Edits to a minibinder against a Bacillaceae RNA helicase

The target was an RNA helicase from Bacillaceae: MNLTYYLQHGIHDYEPFYTYKSKDIDPNEIYARQLCEYFVVNKMQYELLSNEMFENEERLIVKHLGKATILQDEVFYENNSVCMEIREYKSQTSMPLLHTMRISHHEIIRYLLKDYIHIPAIGVRKRDCAEIDEDRSCYVLYVTTDKIEG

The starting binder was: SDTSGLTPEELLRYYILVLEQYSILLRAAIAAEDWQIFSEVSDANYRFSNEDIPESPDRDNEEVQATIRMVRSVYHEGRRARKRSGASPSSQ

This is the structural model for those sequences.
Amino acid sequence: MNLTYYLQHGIHDYEPFYTYKSKDIDPNEIYARQLCEYFVVNKMQYELLSNEMFENEERLIVKHLGKATILQDEVFYENNSVCMEIREYKSQTSMPLLHTMRISHHEIIRYLLKDYIHIPAIGVRKRDCAEIDEDRSCYVLYVTTDKIEG
Amino acid sequence: SDTSGLTPEELLRYYILVLEQYSILLRAAIAAEDWQIFSEVSDANYRFSNEDIPESPDRDNEEVQATIRMVRSVYHEGRRARKRSGASPSSQ
Repeated sequence: MNLTYYLQHGIHDYEPFYTYKSKDIDPNEIYARQLCEYFVVNKMQYELLSNEMFENEERLIVKHLGKATILQDEVFYENNSVCMEIREYKSQTSMPLLHTMRISHHEIIRYLLKDYIHIPAIGVRKRDCAEIDEDRSCYVLYVTTDKIEG
Repeated sequence: SDTSGLTPEELLRYYILVLEQYSILLRAAIAAEDWQIFSEVSDANYRFSNEDIPESPDRDNEEVQATIRMVRSVYHEGRRARKRSGASPSSQ
């Protein structure tokens, strides 16, 4: 089963622009990507509109939003392991890193499904959104500034 | 719209007012299950928040950012509601 990102330009106007062959992607990565509201590739940000299953193809329908925000503390990860960052969404230009994990896609899915996330040394925060950053080879789980335990 | 001649305080109030209006329109679209309007308001909010409000100092203002975060929360709730209703923005 291949995974293909389709870029939607208009209501009936869309085209494939990224394909991952079944030999290069496992089902847990497909499912994790389906849980990410945003996709970043080639310094551009895209919003996930629809997850669709066709014969022999999983489709992720996205629309282009604009340039991805570049943060001062960006880290570029190696493709030999799966990394997740947990960041606080403070502002459009300030998303401090709270925690970094090297975990399997199965554990990525576990985090992406939660409405509230316990973060070591910080406590519980509410999920804001999630992003798969192809340029940096990581998932980013954004949480709100609200402190649940005070 | 032309905001020349406004004081810095008036500009901040203007930005917050516009953002609050977007949250109202998003909530109305969600309640009506009008996903076309929901999408249009979301696009307008994105352009306003990322292009129309100057990066500094206005966008750095805490009240402006709190309002942007509130609209963002309403938008994400709307995405979940749209999914529950079975509507697809990419449906042909």

All structures and effects on binding described here came from computation, and none was measured in an experiment.

1. The first variant put methionine in place of binder Ile68, which lay against target Gln92, and lysine in place of Arg72, which rested on target Tyr89 and formed a salt bridge with Asp128. Predicted binding was greatly reduced from the starting baseline, and no reliable complex emerged. Lysine kept the charge, so arginine's flat guanidinium group may have mattered, although the methionine could also have been responsible.

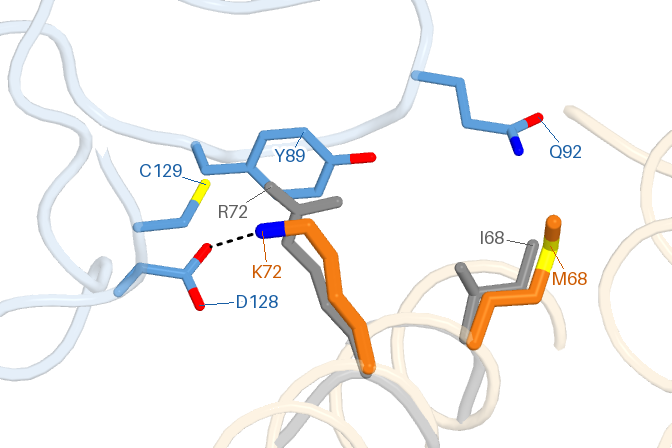
Lysine in place of Arg72 and methionine in place of Ile68, with old side chains gray, new ones orange, and target Tyr89, Gln92 and Asp128 blue. Throughout, dashed lines are the polar contacts of just the one model drawn; the text goes by what most predictions agree on, which may be fewer bonds.

2. Leucine went in place of both Tyr46, which touched target Leu65 from binder helix 2, and Arg72, the helix 3 partner of target Asp128. Predicted binding fell sharply, leaving the binder's placement uncertain. Leucine could supply neither an aromatic face nor a salt bridge, and either loss might have counted.

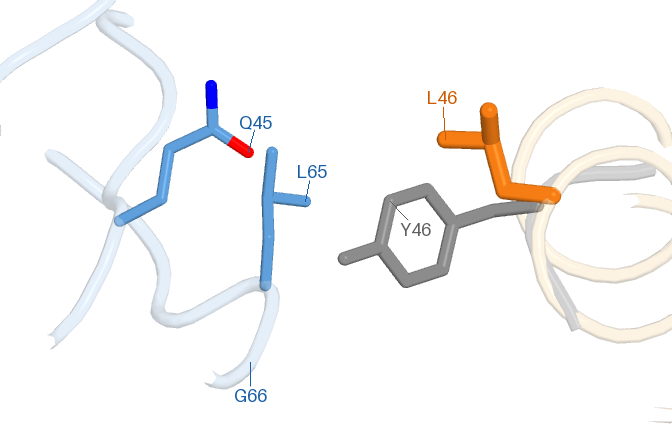
Leucine in place of Tyr46, overlaid on the baseline's pose near target Gln45, Leu65 and Gly66.

3. This variant had aspartate in place of Arg72, which paired with target Asp128, and isoleucine in place of Arg79, which touched target Glu37, paired with Glu47 and hydrogen-bonded to the Leu48 backbone. Predicted binding was much reduced, with no dependable arrangement of the chains. Removing positive charge from this acidic surface, while adding a carboxylate, was probably unfavorable.

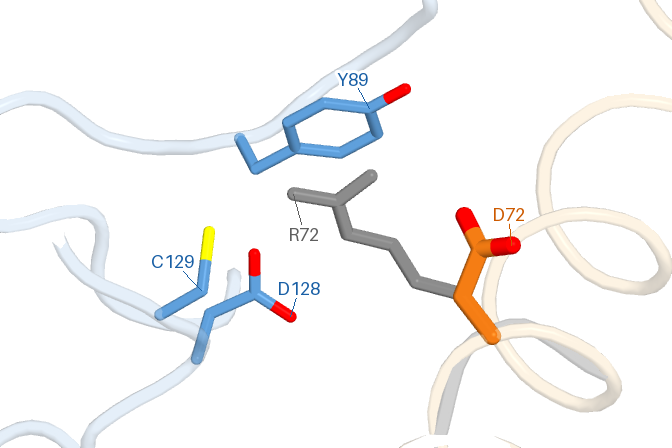
Aspartate in place of Arg72, overlaid on the baseline's pose near target Tyr89, Asp128 and Cys129.

4. Histidine was tried in place of Tyr75, a helix 3 residue that leaned on target Glu47 and hydrogen-bonded to it. Predicted binding improved, and this became the baseline. His75 kept the hydrogen bond without the packing, so a smaller polar ring may have fitted more easily beside the carboxylate.

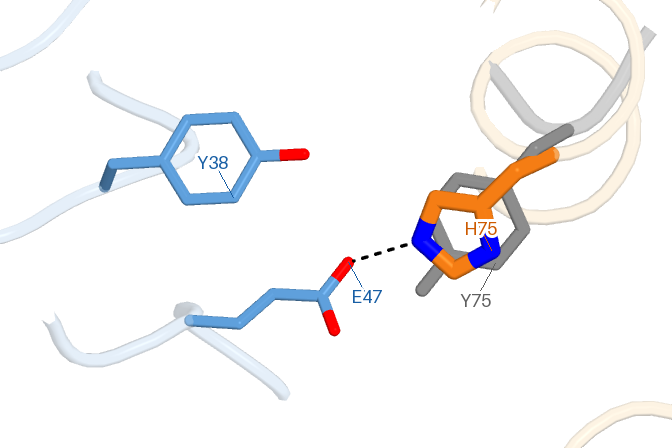
Histidine in place of Tyr75, near target Tyr38 and Glu47.

5. Next came leucine in place of Pro54, which had no stable target contact from helix 2, and arginine in place of Ser90, a loop residue that grazed target Gln8, Ile11, His12 and Tyr14. Predicted binding was improved, and both edits were kept. Leu54 settled against target Gln92, which binder Asn50 and Arg59 no longer contacted, while Arg90 gained packing and a hydrogen bond with target Tyr14 and a salt bridge with Glu52. Removing proline may also have steadied the helix, but the edits' contributions could not be separated.

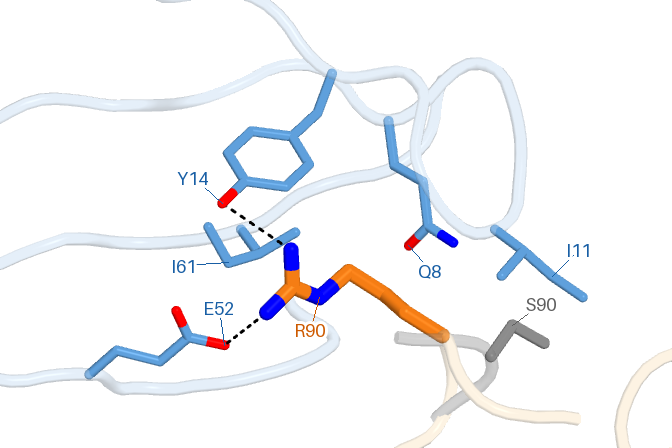
Arginine in place of Ser90, near target Gln8, Ile11, Tyr14 and Glu52.

6. Aspartate in place of Ser49, whose backbone hydrogen-bonded to target Gln92, was combined with tyrosine in place of Arg72, the neighbor of target Tyr89 and Asp128. A large reduction in predicted binding followed, and the complex could not be modelled with confidence. Loss of the salt bridge was a plausible cause, though the new charge at position 49 might have contributed.

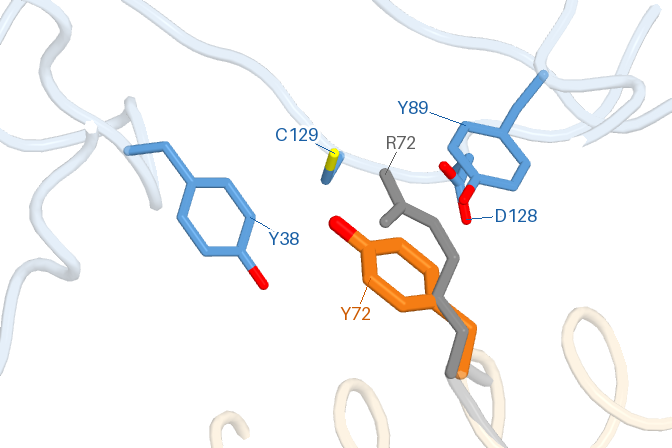
Tyrosine in place of Arg72, overlaid on the baseline's pose near target Tyr38, Tyr89 and Asp128.

7. The sole edit was aspartate in place of Gln65, which touched target Ser91 from helix 3 and hydrogen-bonded to the backbone and side chain of target Gln92. Predicted binding was reduced. Asp65 kept only the Ser91 contact, and binder Leu54 also left Gln92, although binder Arg69 gained packing against target Lys90 and Thr145. The shorter side chain, lacking an amide donor, probably could not sustain the hydrogen bonds.

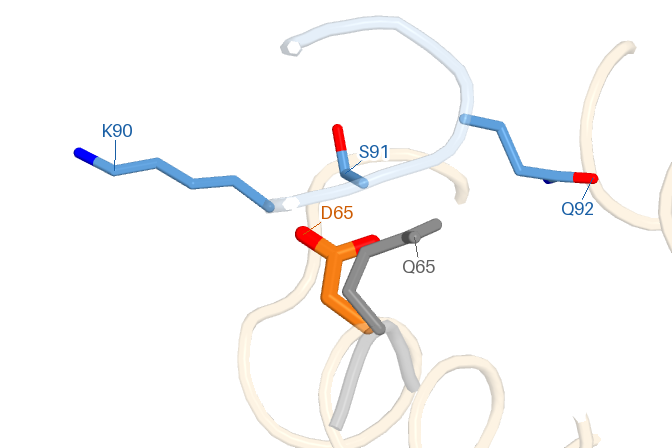
Aspartate in place of Gln65, near target Lys90, Ser91 and Gln92.

8. Valine went in place of Ile53, which only brushed target Gln92, and tyrosine in place of Arg69, which lay on target Tyr89 and hydrogen-bonded to the Lys90 backbone. Predicted binding dropped steeply, and no trustworthy interface remained. A rigid ring may have been unable to reach that backbone as arginine had, but the valine's effect was not tested separately.

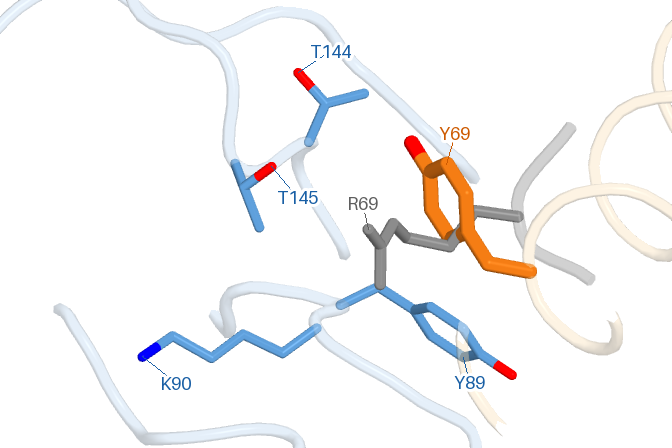
Tyrosine in place of Arg69, near target Tyr89, Lys90 and Thr145.

9. This variant carried alanine in place of Ser49, whose backbone bonded to target Gln92, and tyrosine in place of His76, which touched target Cys129 from helix 3 and hydrogen-bonded to Tyr38 and the Asp128 backbone. Predicted binding was greatly reduced, and the binder found no convincing position. Alanine could in principle have preserved a backbone bond, so crowding by the larger tyrosine was one possible explanation.

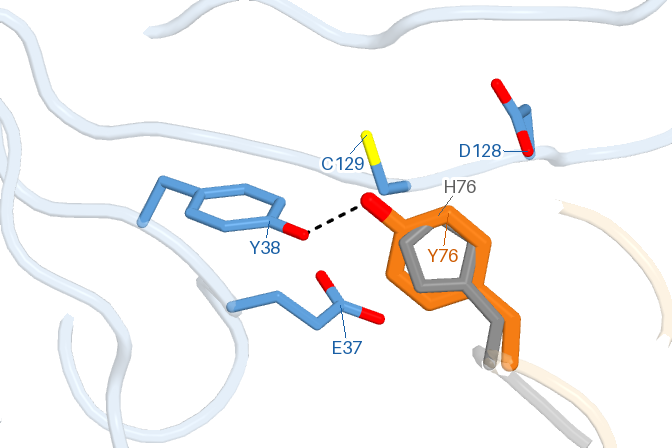
Tyrosine in place of His76, near target Tyr38, Asp128 and Cys129.

10. Asparagine was put in place of Tyr46, which lay on target Leu65 and hydrogen-bonded to Gln45, and isoleucine in place of His75, the partner of target Glu47. Together they reduced predicted binding. Asn46 bonded to the target Leu65 backbone, Ile75 made no lasting contact, and hydrogen bonds shifted around binder Asn50, His76 and Arg79. The new bonds apparently did not repay the lost ring contacts.

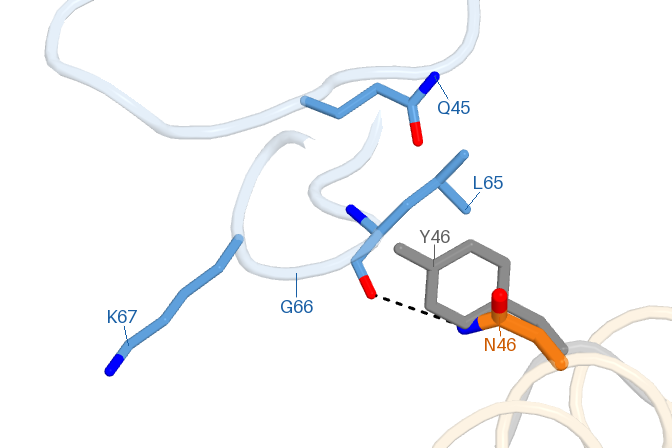
Asparagine in place of Tyr46, near target Gln45, Leu65 and Gly66.

11. Serine went in place of Leu54, which rested against target Gln92. Predicted binding was severely reduced, with no reliable docking. This single edit suggested that leucine's nonpolar bulk, or its preference for a helix, mattered beyond the mere absence of proline.

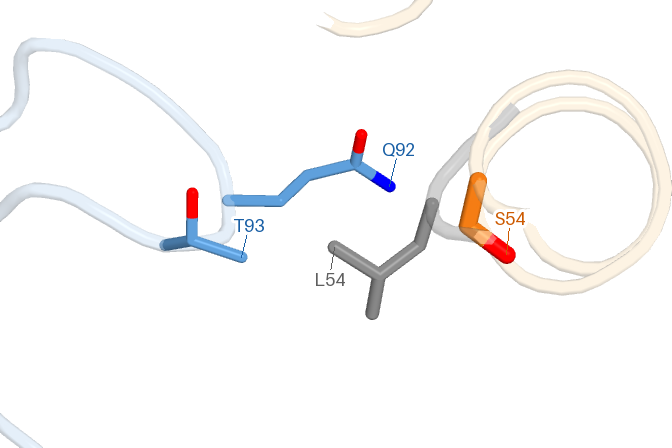
Serine in place of Leu54, near target Gln92 and Thr93.

12. Phenylalanine in place of Tyr46, which contacted target Gln45 and Leu65, came with valine in place of Arg72, which contacted target Tyr89 and Asp128. Predicted binding fell far below the baseline, and the interface could not be defined. Phenylalanine removed only a hydroxyl, so suspicion fell on losing Arg72, as in earlier pairs, without isolating it.

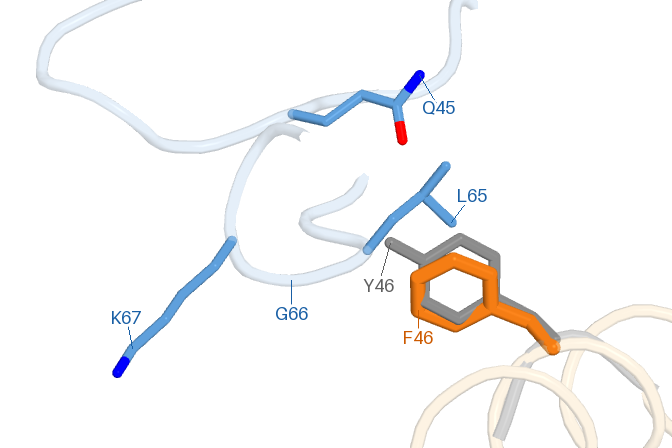
Phenylalanine in place of Tyr46, overlaid on the baseline's pose near target Gln45 and Leu65.

13. The edits were valine in place of Arg82, which skimmed target Leu49 from helix 3, and the original serine in place of Arg90, which engaged target Tyr14 and Glu52. Predicted binding improved, and both entered the baseline. Val82 had no persistent contact, while the Ser90 backbone hydrogen-bonded to target Tyr14. Binder His75 gained packing on target Glu47, binder Pro89 left target Leu49, and binder Arg79 lost its contacts with target Glu37 and Leu48 and approached the like-charged Lys63. These contacts did not readily explain the gain.

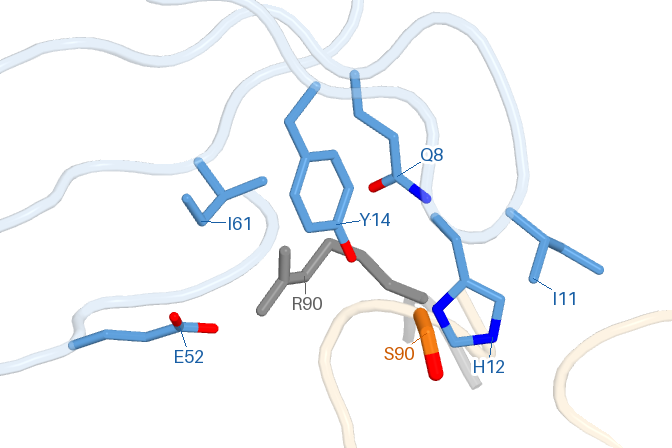
Serine in place of Arg90, near target His12, Tyr14 and Glu52.

14. Phenylalanine went in place of Gln36, a helix 2 residue without a regular target partner, and glycine in place of His76, which contacted target Tyr38, Asp128 and Cys129. Predicted binding was reduced. Neither new residue engaged the target steadily, and glycine probably cost both the histidine's interactions and some helix stability.

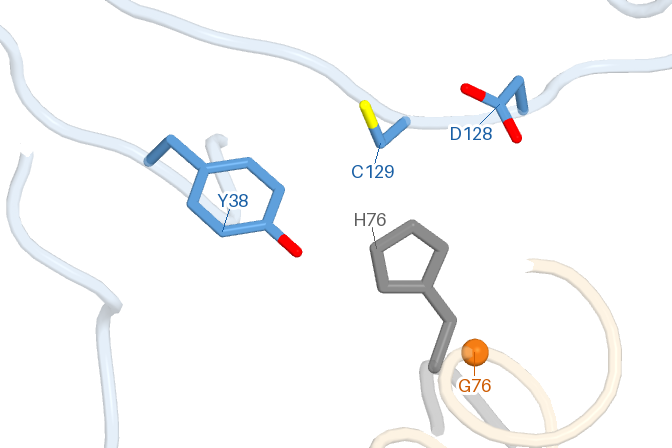
Glycine in place of His76, near target Tyr38, Asp128 and Cys129.

15. Glutamate was tried in place of Leu54, which sat against target Gln92. The result was reduced predicted binding. Glu54 only grazed target Gln92 and Thr93, while binder His75 lost its packing and binder Ser90 its backbone bond. A charged tip seemed a poor substitute for leucine's nonpolar surface.

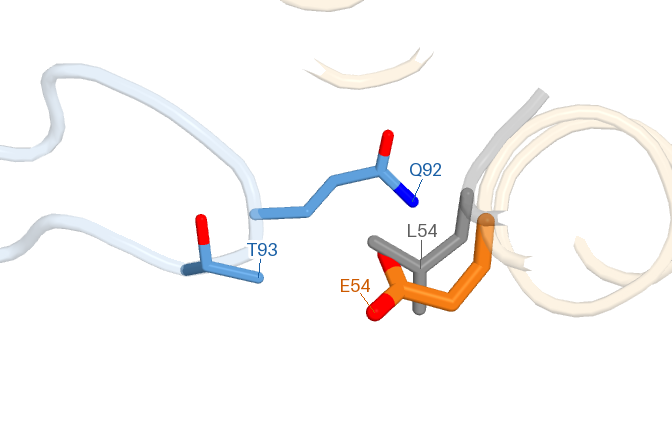
Glutamate in place of Leu54, near target Gln92 and Thr93.

16. This variant put isoleucine in place of His75, which packed and hydrogen-bonded with target Glu47, and arginine in place of Ser90, whose backbone bonded to target Tyr14. Predicted binding was greatly reduced. Ile75 lost hold of Glu47, while Arg90 kept the backbone bond and paired with target Glu52 but lay near target Arg59. The missing histidine bond and that repulsion may together have outweighed the salt bridge.

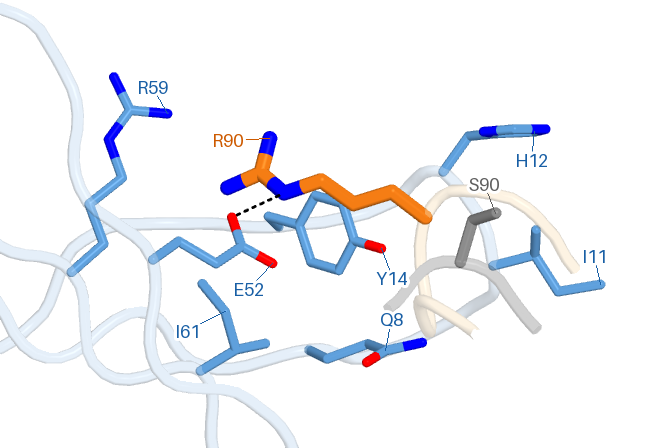
Arginine in place of Ser90, near target Tyr14, Glu52 and Arg59.

17. Tyrosine went in place of Asp43, which formed a salt bridge from helix 2 to target Lys63, and alanine in place of His76, which met target Tyr38, Asp128 and Cys129. Predicted binding declined. Tyr43 lay against target Leu65 and Ala76 had no stable partner, so the added packing, even with new hydrogen bonds elsewhere, apparently failed to replace the original polar contacts.

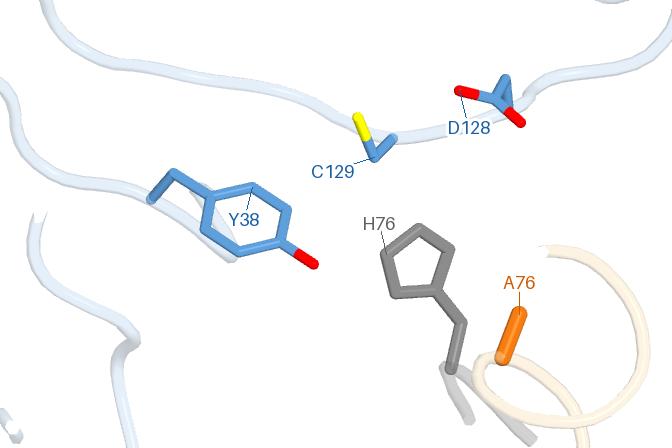
Alanine in place of His76, near target Tyr38, Asp128 and Cys129.

18. Asparagine was put in place of both Tyr46, which rested on target Leu65, and the binder's own terminal Gln92, which had no consistent target contact. Predicted binding was reduced. Asn46 exchanged the packing for a hydrogen bond to the Leu65 backbone, and Asn92 stayed unengaged. Loss of the ring was the likelier cause, though it was not isolated.

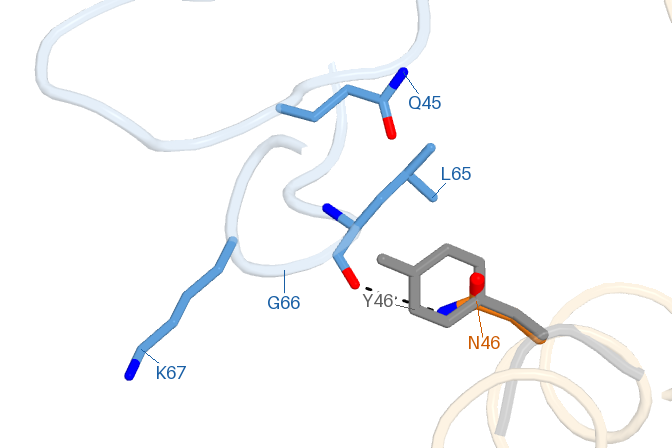
Asparagine in place of Tyr46, near target Gln45, Leu65 and Lys67.

The best design carried leucine in place of Pro54, histidine in place of Tyr75 and valine in place of Arg82, with position 90 back at serine. Its predicted binding was greatly improved over the start, and its interface was modelled with confidence.

Its sequence was: SDTSGLTPEELLRYYILVLEQYSILLRAAIAAEDWQIFSEVSDANYRFSNEDILESPDRDNEEVQATIRMVRSVHHEGRRAVKRSGASPSSQ

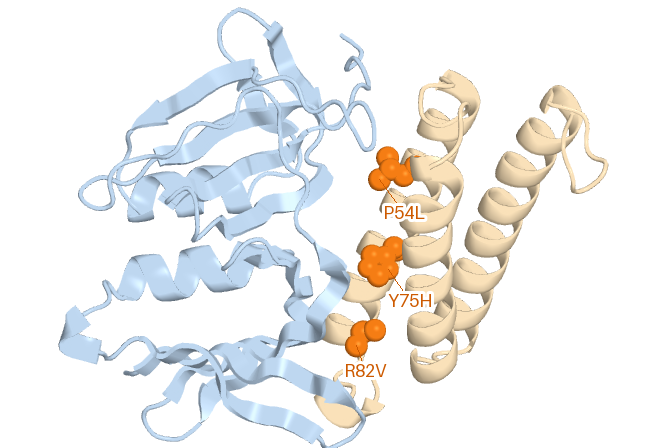
The whole final complex, with the target pale blue, the binder pale orange and the side chains that differ from the start as orange spheres.

The predictions favored a binder whose helix 3 offered positive charges and hydrogen-bonding groups: Gln65 for target Gln92, Arg69 for target Tyr89 and Lys90, Arg72 for target Asp128, His75 and Arg79 for target Glu47, and His76 for target Tyr38, Asp128 and Cys129. On helix 2 they favored nonpolar Leu54 against target Gln92, aromatic Tyr46 against target Leu65 and acidic Asp43 beside target Lys63. Single edits supported the choices at binder positions 54, 65 and 75, while the rest relied on paired edits and modelled contacts.

The predictions disfavored a small polar or acidic residue at binder position 54, aspartate at 65, and every variant that replaced Tyr46, Arg72 or His76 or put isoleucine at 75. Arginine at loop position 90 brought no consistent benefit despite its salt bridge, so an added contact was not in itself a sign of better predicted binding.